Reshaping a minibinder for an ASCH domain protein

The surface this binder covers lies on an ASCH domain-containing protein from the Parcubacteria group, and it is built from separate stretches of the chain. One is a short helix rich in hydrophobic side chains, with basic residues on either side. The other runs from a loop into a helix and mixes proline, tyrosines and aspartates. The binder is a 63-residue helical miniprotein that lays its first two helices across both.

Target sequence: MKKKSRLNLNPNEMAFRKIYWPLLQQKKIFTVFRPDSRMCGEHKGYCEGQKVQARIIDKVGTDWAGIPPKFSGKFFKNIIIKKIEIRKIKQLVRRDFKGSTPDIYDKNLLIYHLGVVYNLSPEEINLESLVTKISFVYL

Starting binder: SVSDDIREGFEEFERANEELGLTDEEKLQFQDLLFEIEAAADDEEKRKEILEKIRELIRKKAQ

Computed backbone of the complex, before any changes:
Amino acid sequence: MKKKSRLNLNPNEMAFRKIYWPLLQQKKIFTVFRPDSRMCGEHKGYCEGQKVQARIIDKVGTDWAGIPPKFSGKFFKNIIIKKIEIRKIKQLVRRDFKGSTPDIYDKNLLIYHLGVVYNLSPEEINLESLVTKISFVYL
Amino acid sequence: SVSDDIREGFEEFERANEELGLTDEEKLQFQDLLFEIEAAADDEEKRKEILEKIRELIRKKAQ
Repeated sequence: MKKKSRLNLNPNEMAFRKIYWPLLQQKKIFTVFRPDSRMCGEHKGYCEGQKVQARIIDKVGTDWAGIPPKFSGKFFKNIIIKKIEIRKIKQLVRRDFKGSTPDIYDKNLLIYHLGVVYNLSPEEINLESLVTKISFVYL
Repeated sequence: SVSDDIREGFEEFERANEELGLTDEEKLQFQDLLFEIEAAADDEEKRKEILEKIRELIRKKAQ
């Protein structure tokens, strides 16, 4: 049985939906959340101090359909990863969401967002789940 | 609640983008309004005003 996988980003890339491009342009985003542990050296992990391209995708991939995301060729921002924190969602407080996109206001919206984007059931994403909080600055 | 208002406003924004095609300036305008909803966490009347502004902008775009 073929292992289901999304097209992986280059380790030096971070994907953002096209709707967020103006926020990246204005440097209003400096926090993102990803499911599971994504520490340095791990699959899809980042390292503190790493230079990364925050790249816009033209079309979101769908893991359940095996459809990879499509990248825009010309919309990106260079960023440097400043901090990587592994947390259970229940441990997050309001301050942790500062610098996120406006649709990621709190724990409930984070759970909803991750469930939709990564096609996760409530058993797979909930208050006991791990997320990686990634903080960055712009070059 | 604040979260419900944000979800509603964001869904309206996403739907408008899919159905009408928003410019980058319009996307920024809507997302700034969503940040205003967050800033009005203790003021439900203000949040509802912002939601209505989002709907008005969408209606205007759809003309």

The first stretch spans target residues R17 to K28, and the second centres on target residues P102 to H113. All structures here are computed, and every effect comes from comparing predicted interfaces, with nothing measured. Each mutant is built on the best design so far and judged against it.

Mutant 1. E11M+L28Y reduces predicted binding. Before the change, binder E11 in helix 1 hydrogen-bonds to target Y112, and binder L28 in helix 2 rests against target P22 and Q26. Methionine is a poor hydrogen-bond partner, and tyrosine needs more room than leucine. Either could matter, but the mutant has no reliable docked structure in which to check.

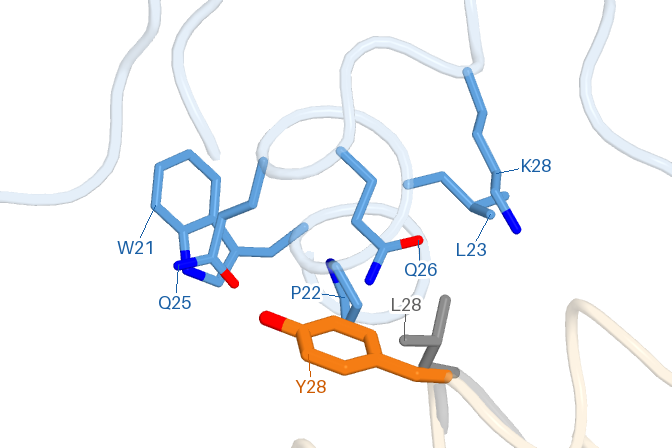
L28Y, laid onto the earlier design's pose near target P22 and Q26, with the old side chain gray, the new one orange and target residues blue. These views use one predicted model apiece and draw its polar contacts as dashes; the text goes by what most predictions agree on, which may be fewer bonds.

Mutant 2. K27L improves predicted binding by a large margin. The lysine in binder helix 2 only grazes target K18, I19 and P22, whereas leucine settles against them. A nonpolar side chain probably suits the isoleucine and proline, and it also removes a positive charge near the target's lysine. The gain comes even though binder D24 loses its packing on target P22, and binder Q31 and E38 lose theirs on target P102. K27L is carried forward.

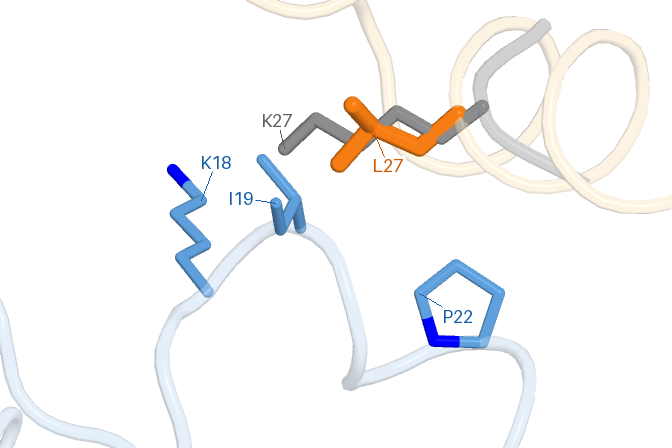
K27L beside target K18, I19 and P22.

Mutant 3. With I6K+E14R, the design is predicted to bind far worse, and its placement on the target becomes uncertain. Binder I6 normally lies against target Y105 and L109, while binder E14 forms a salt bridge with target R17. Lysine would bring charge into a hydrophobic contact, and arginine would face another arginine. Both are plausible liabilities, and their effects cannot be separated here.

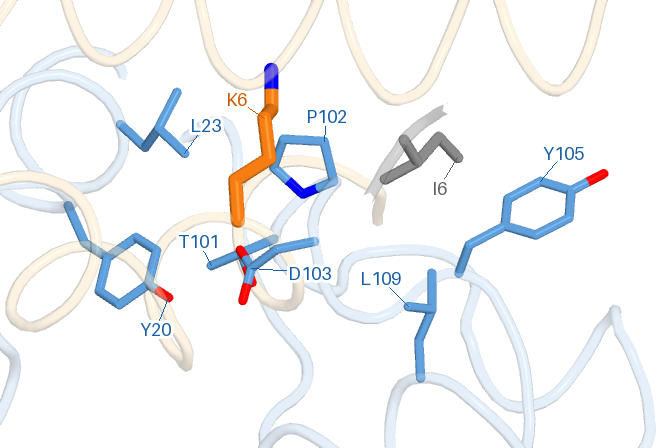
I6K, laid onto the earlier design's pose near target P102, D103, Y105 and L109.

Mutant 4. Q31E+L34N underperforms badly in silico. Binder Q31 hydrogen-bonds to the backbone of target I19 and leans on target L23, and binder L34 covers target P102. Glutamate lacks glutamine's amide hydrogens, so it could not donate to a backbone carbonyl, and asparagine offers a proline little nonpolar surface. These remain inferences, since no dependable complex is predicted.

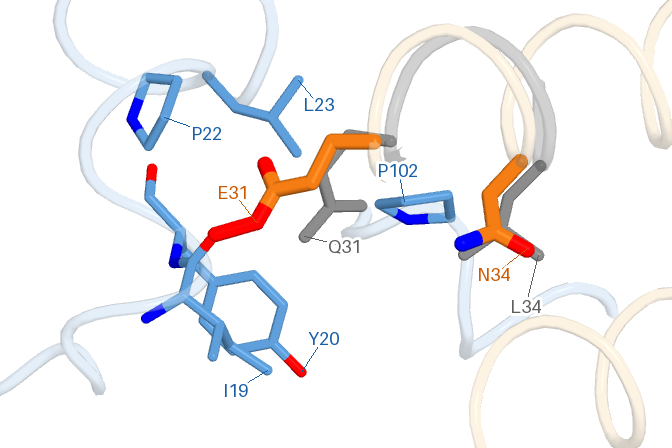
Q31E+L34N with target I19, L23 and P102.

Mutant 5. Predicted binding falls sharply for E14P+Q31S, again without a trustworthy pose. Proline removes the acid that pairs with target R17 and tends to disrupt a helix. Serine can hydrogen-bond, but is probably too short to reach the backbone of target I19 as glutamine does.

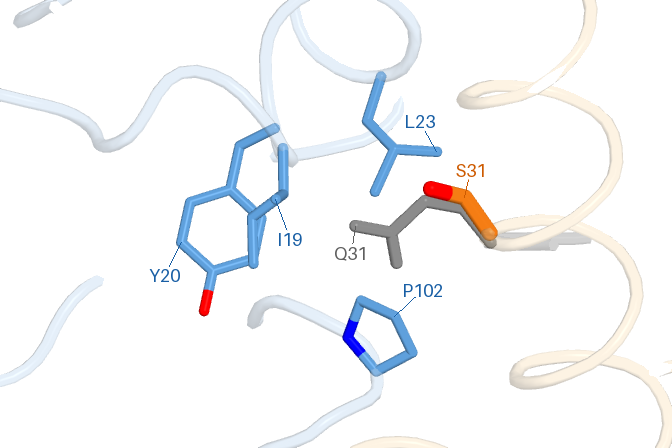
Q31S near target I19, Y20, L23 and P102.

Mutant 6. F13Y+E14V is predicted to bind much worse. Binder F13 sits against target I19, but the tyrosine keeps no consistent contact with the target. Valine gives up the salt bridge to target R17 and only brushes target I19. Elsewhere, binder F35 leaves target L23 and binder I6 picks up target D103. Either substitution could be responsible, as both give up an established contact.

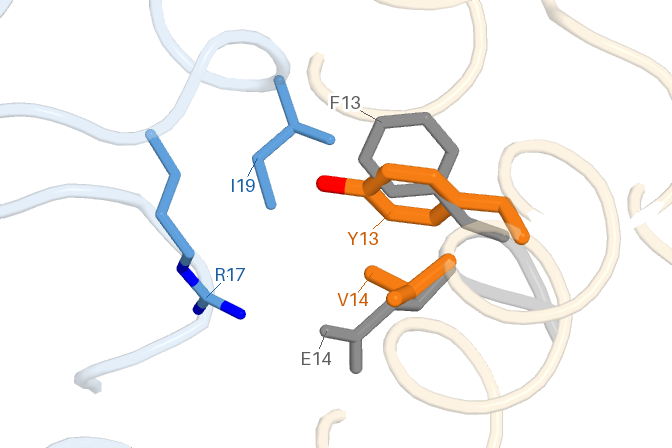
F13Y+E14V beside target R17 and I19.

Mutant 7. L28V on its own greatly reduces predicted binding. Valine still touches target P22 but no longer reaches target Q26. It is shorter than leucine and branches next to the backbone, which also makes it less comfortable in a helix. Hydrophobic character alone appears insufficient at this position.

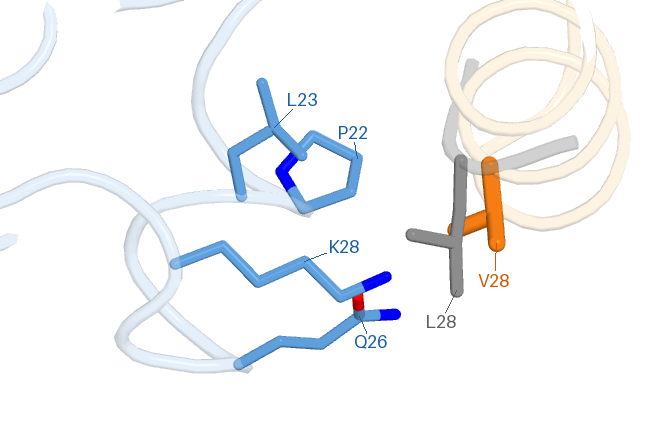
L28V facing target P22, L23, Q26 and K28.

Mutant 8. L34Y strongly underperforms the best design so far in silico. Binder L34 rests on target P102, and although aromatic rings often stack well on proline, the tyrosine mutant cannot be placed with confidence. Taken with the earlier asparagine, this suggests that the site prefers a nonpolar side chain of about leucine's size.

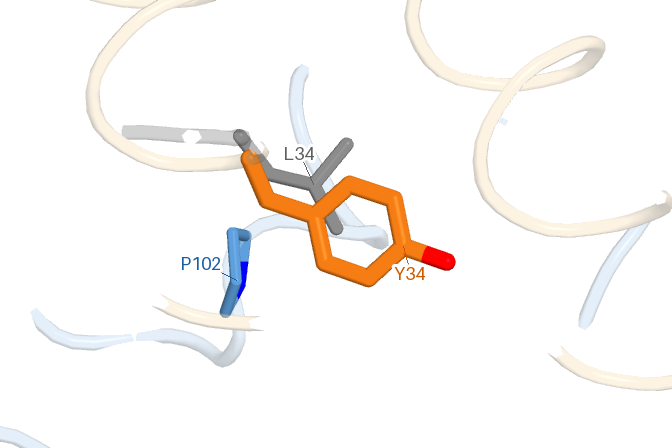
L34Y next to target P102.

Mutant 9. For D24P+A41R, predicted binding is greatly reduced, and no convincing pose emerges. Binder D24 in helix 2 only skims target K18, W21 and P22, and binder A41, in a loop, hardly meets target Y105. Such faint contacts do not explain the loss, though an altered backbone or a bulky new charge might.

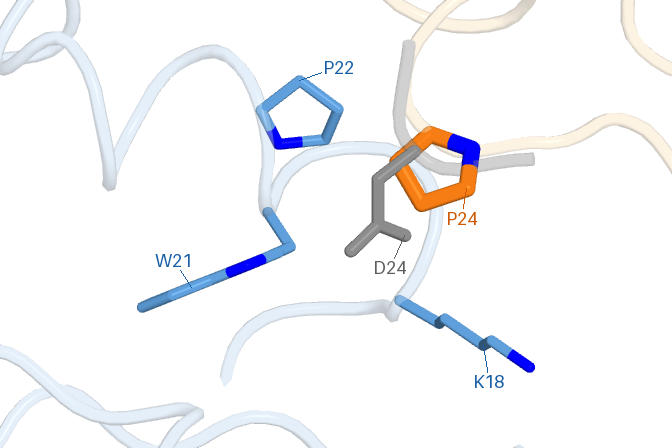
D24P near target K18, W21 and P22.

Mutant 10. N17L+L28I fares far worse in silico. Leucine at binder position 17 turns a glancing contact with target I19 into real packing, but binder L27 loses its own contact with that residue. Isoleucine at binder position 28 keeps target P22 and misses target Q26, just as valine does, while binder F35 gains target K28. The repeated loss of Q26 points to leucine's shape, although N17L may share the blame.

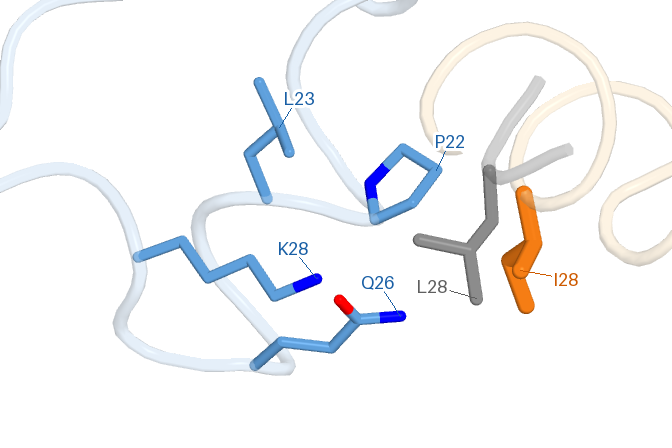
L28I facing target P22, L23, Q26 and K28.

Mutant 11. E14M is predicted to bind worse. Methionine trades the salt bridge with target R17 for packing on target I19. Because this substitution comes alone, it is the clearest evidence that the charge pair is worth more here than another hydrophobic contact. It also fits the poor results of the mutants carrying arginine, proline or valine at this position.

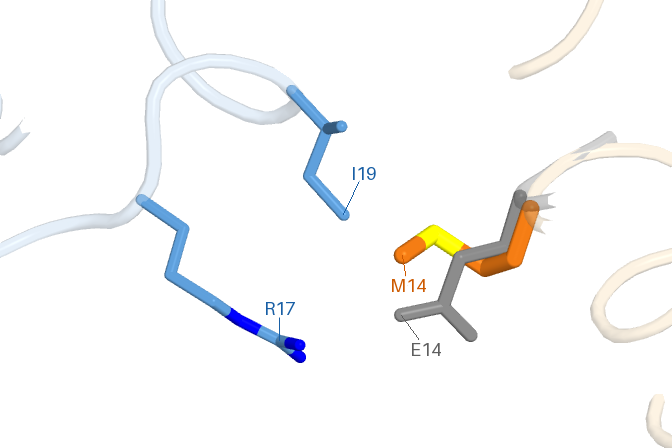
E14M with target R17 and I19.

Mutant 12. V2T+F13Y cuts predicted binding substantially. Threonine, similar in shape to valine, preserves the contact between binder position 2 and target Y105. Tyrosine at binder position 13 again fails to sit firmly on target I19. Its added hydroxyl may be unwelcome there, but F13Y is not tested alone, and the more polar threonine could also contribute.

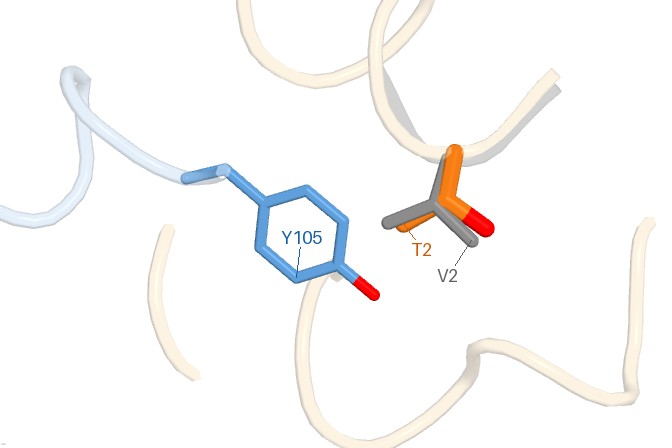
V2T against target Y105.

Mutant 13. F13T+L28Q is predicted to bind far less well, and its position on the target is unresolved. Both substitutions replace hydrophobic side chains with polar ones. Threonine would offer target I19 much less surface than phenylalanine does, and glutamine would put an amide where leucine meets target P22 and Q26.

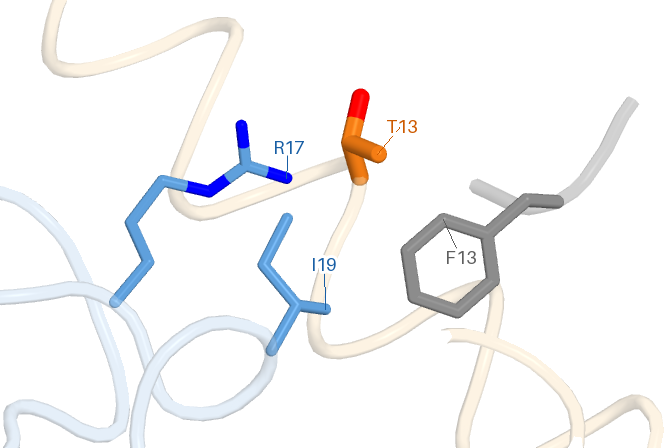
F13T, laid onto the earlier design's pose near target R17 and I19.

Mutant 14. D32N+E38I outperforms the best design so far in silico. At binder position 32, the salt bridge with target K28 becomes a hydrogen bond. At binder position 38, glutamate lies against target Y105, while isoleucine contacts target P102 as well. Binder I6 also shifts from target Y105 to D103. Nonpolar cover for the proline and tyrosine rings is a reasonable explanation, but neither substitution is isolated. Both are carried forward.

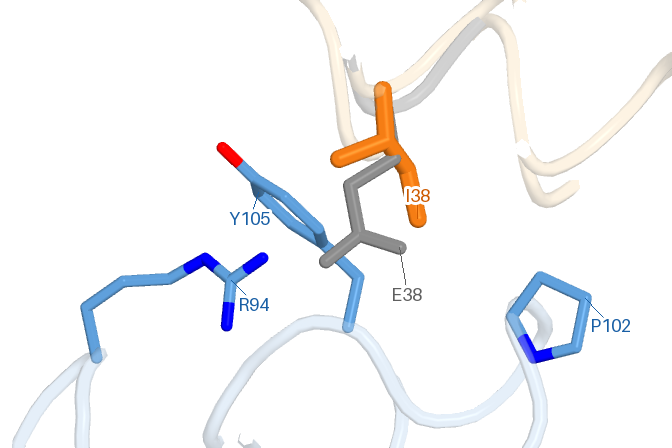
E38I among target R94, P102 and Y105.

Mutant 15. Predicted binding is reduced with R7E+F13L. The long side chain of binder R7 lies along target L109 and Y112, whereas the shorter glutamate keeps only L109. Leucine at binder position 13 still meets target I19. The lost tyrosine contact is the visible difference, though replacing an aromatic ring may cost something too.

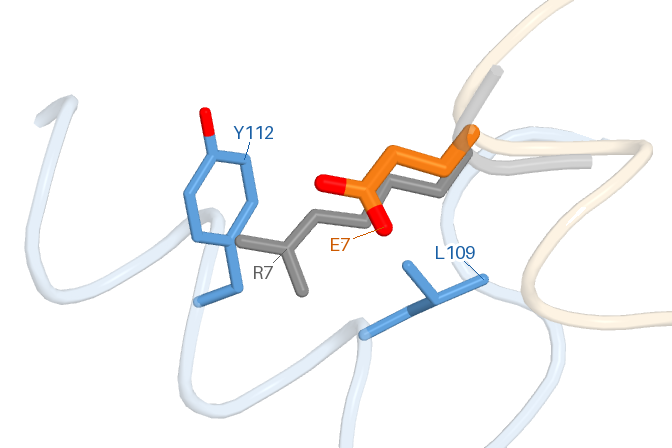
R7E beside target L109 and Y112.

Mutant 16. S3A+I6T brings a large drop in predicted binding. Alanine stays against target L109 but has no hydroxyl for the hydrogen bond that binder S3 makes to target D106. Threonine at binder position 6 keeps target L109 and exchanges target D103 for P102, while binder F10 loses target H113. The missing hydrogen bond and the smaller, more polar residue could each weaken the hold of helix 1.

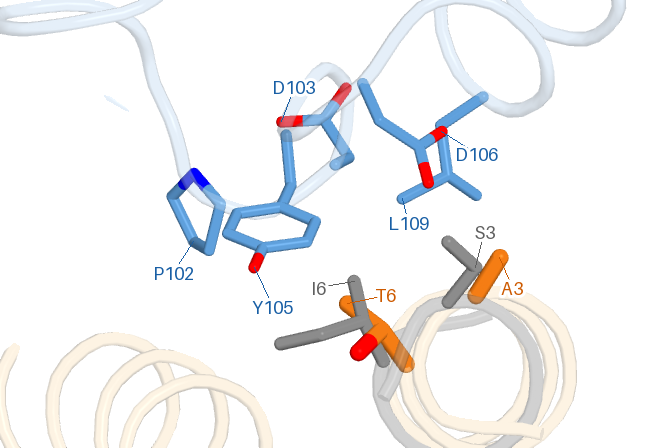
S3A+I6T near target P102, D103, D106 and L109.

The best design overall is mutant 14, which carries K27L+D32N+E38I. It is predicted to bind far better than the starting binder, and its interface is modelled with confidence.

Final binder: SVSDDIREGFEEFERANEELGLTDEELLQFQNLLFEIIAAADDEEKRKEILEKIRELIRKKAQ

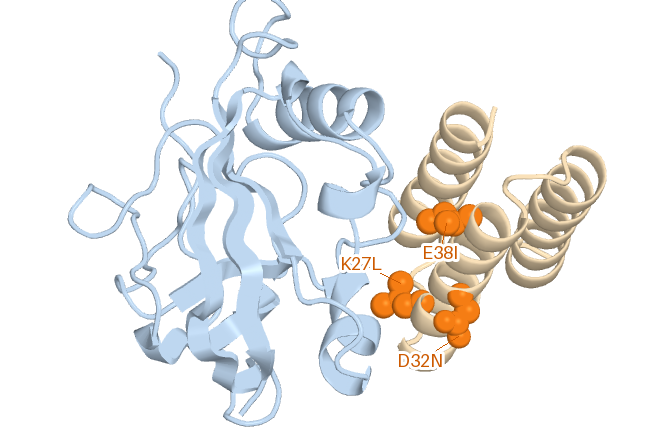
The final complex, with the target pale blue, the binder pale orange and the side chains that differ from the start as orange spheres.

For this target, the predictions favor well-fitted hydrophobic side chains over both stretches. Around target I19, P22 and L23, that means binder F13, L27, L28 and F35, with leucine at 28 also reaching target Q26. Around target P102, Y105 and L109, it means binder V2, I6, L34 and I38. Binder F10 spans the two, touching target I19, Y20, D103 and H113. The preferences for leucine at binder positions 27, 28 and 34 have the most direct support, since each rests on a single substitution.

The predictions also favor keeping the polar partners, above all an acid at binder position 14 for target R17. With evidence only from paired substitutions, they support binder S3 for target D106, binder R7 and E11 for target Y112, and binder Q31 for the target I19 backbone. A neutral amide at binder position 32 appears adequate for target K28. The changes to avoid are lysine at binder position 27, early branching at 28, tyrosine at 34 and loss of the acid at 14. More tentatively, avoid new prolines in the helices and polar side chains at binder positions 6, 13, 28 and 34.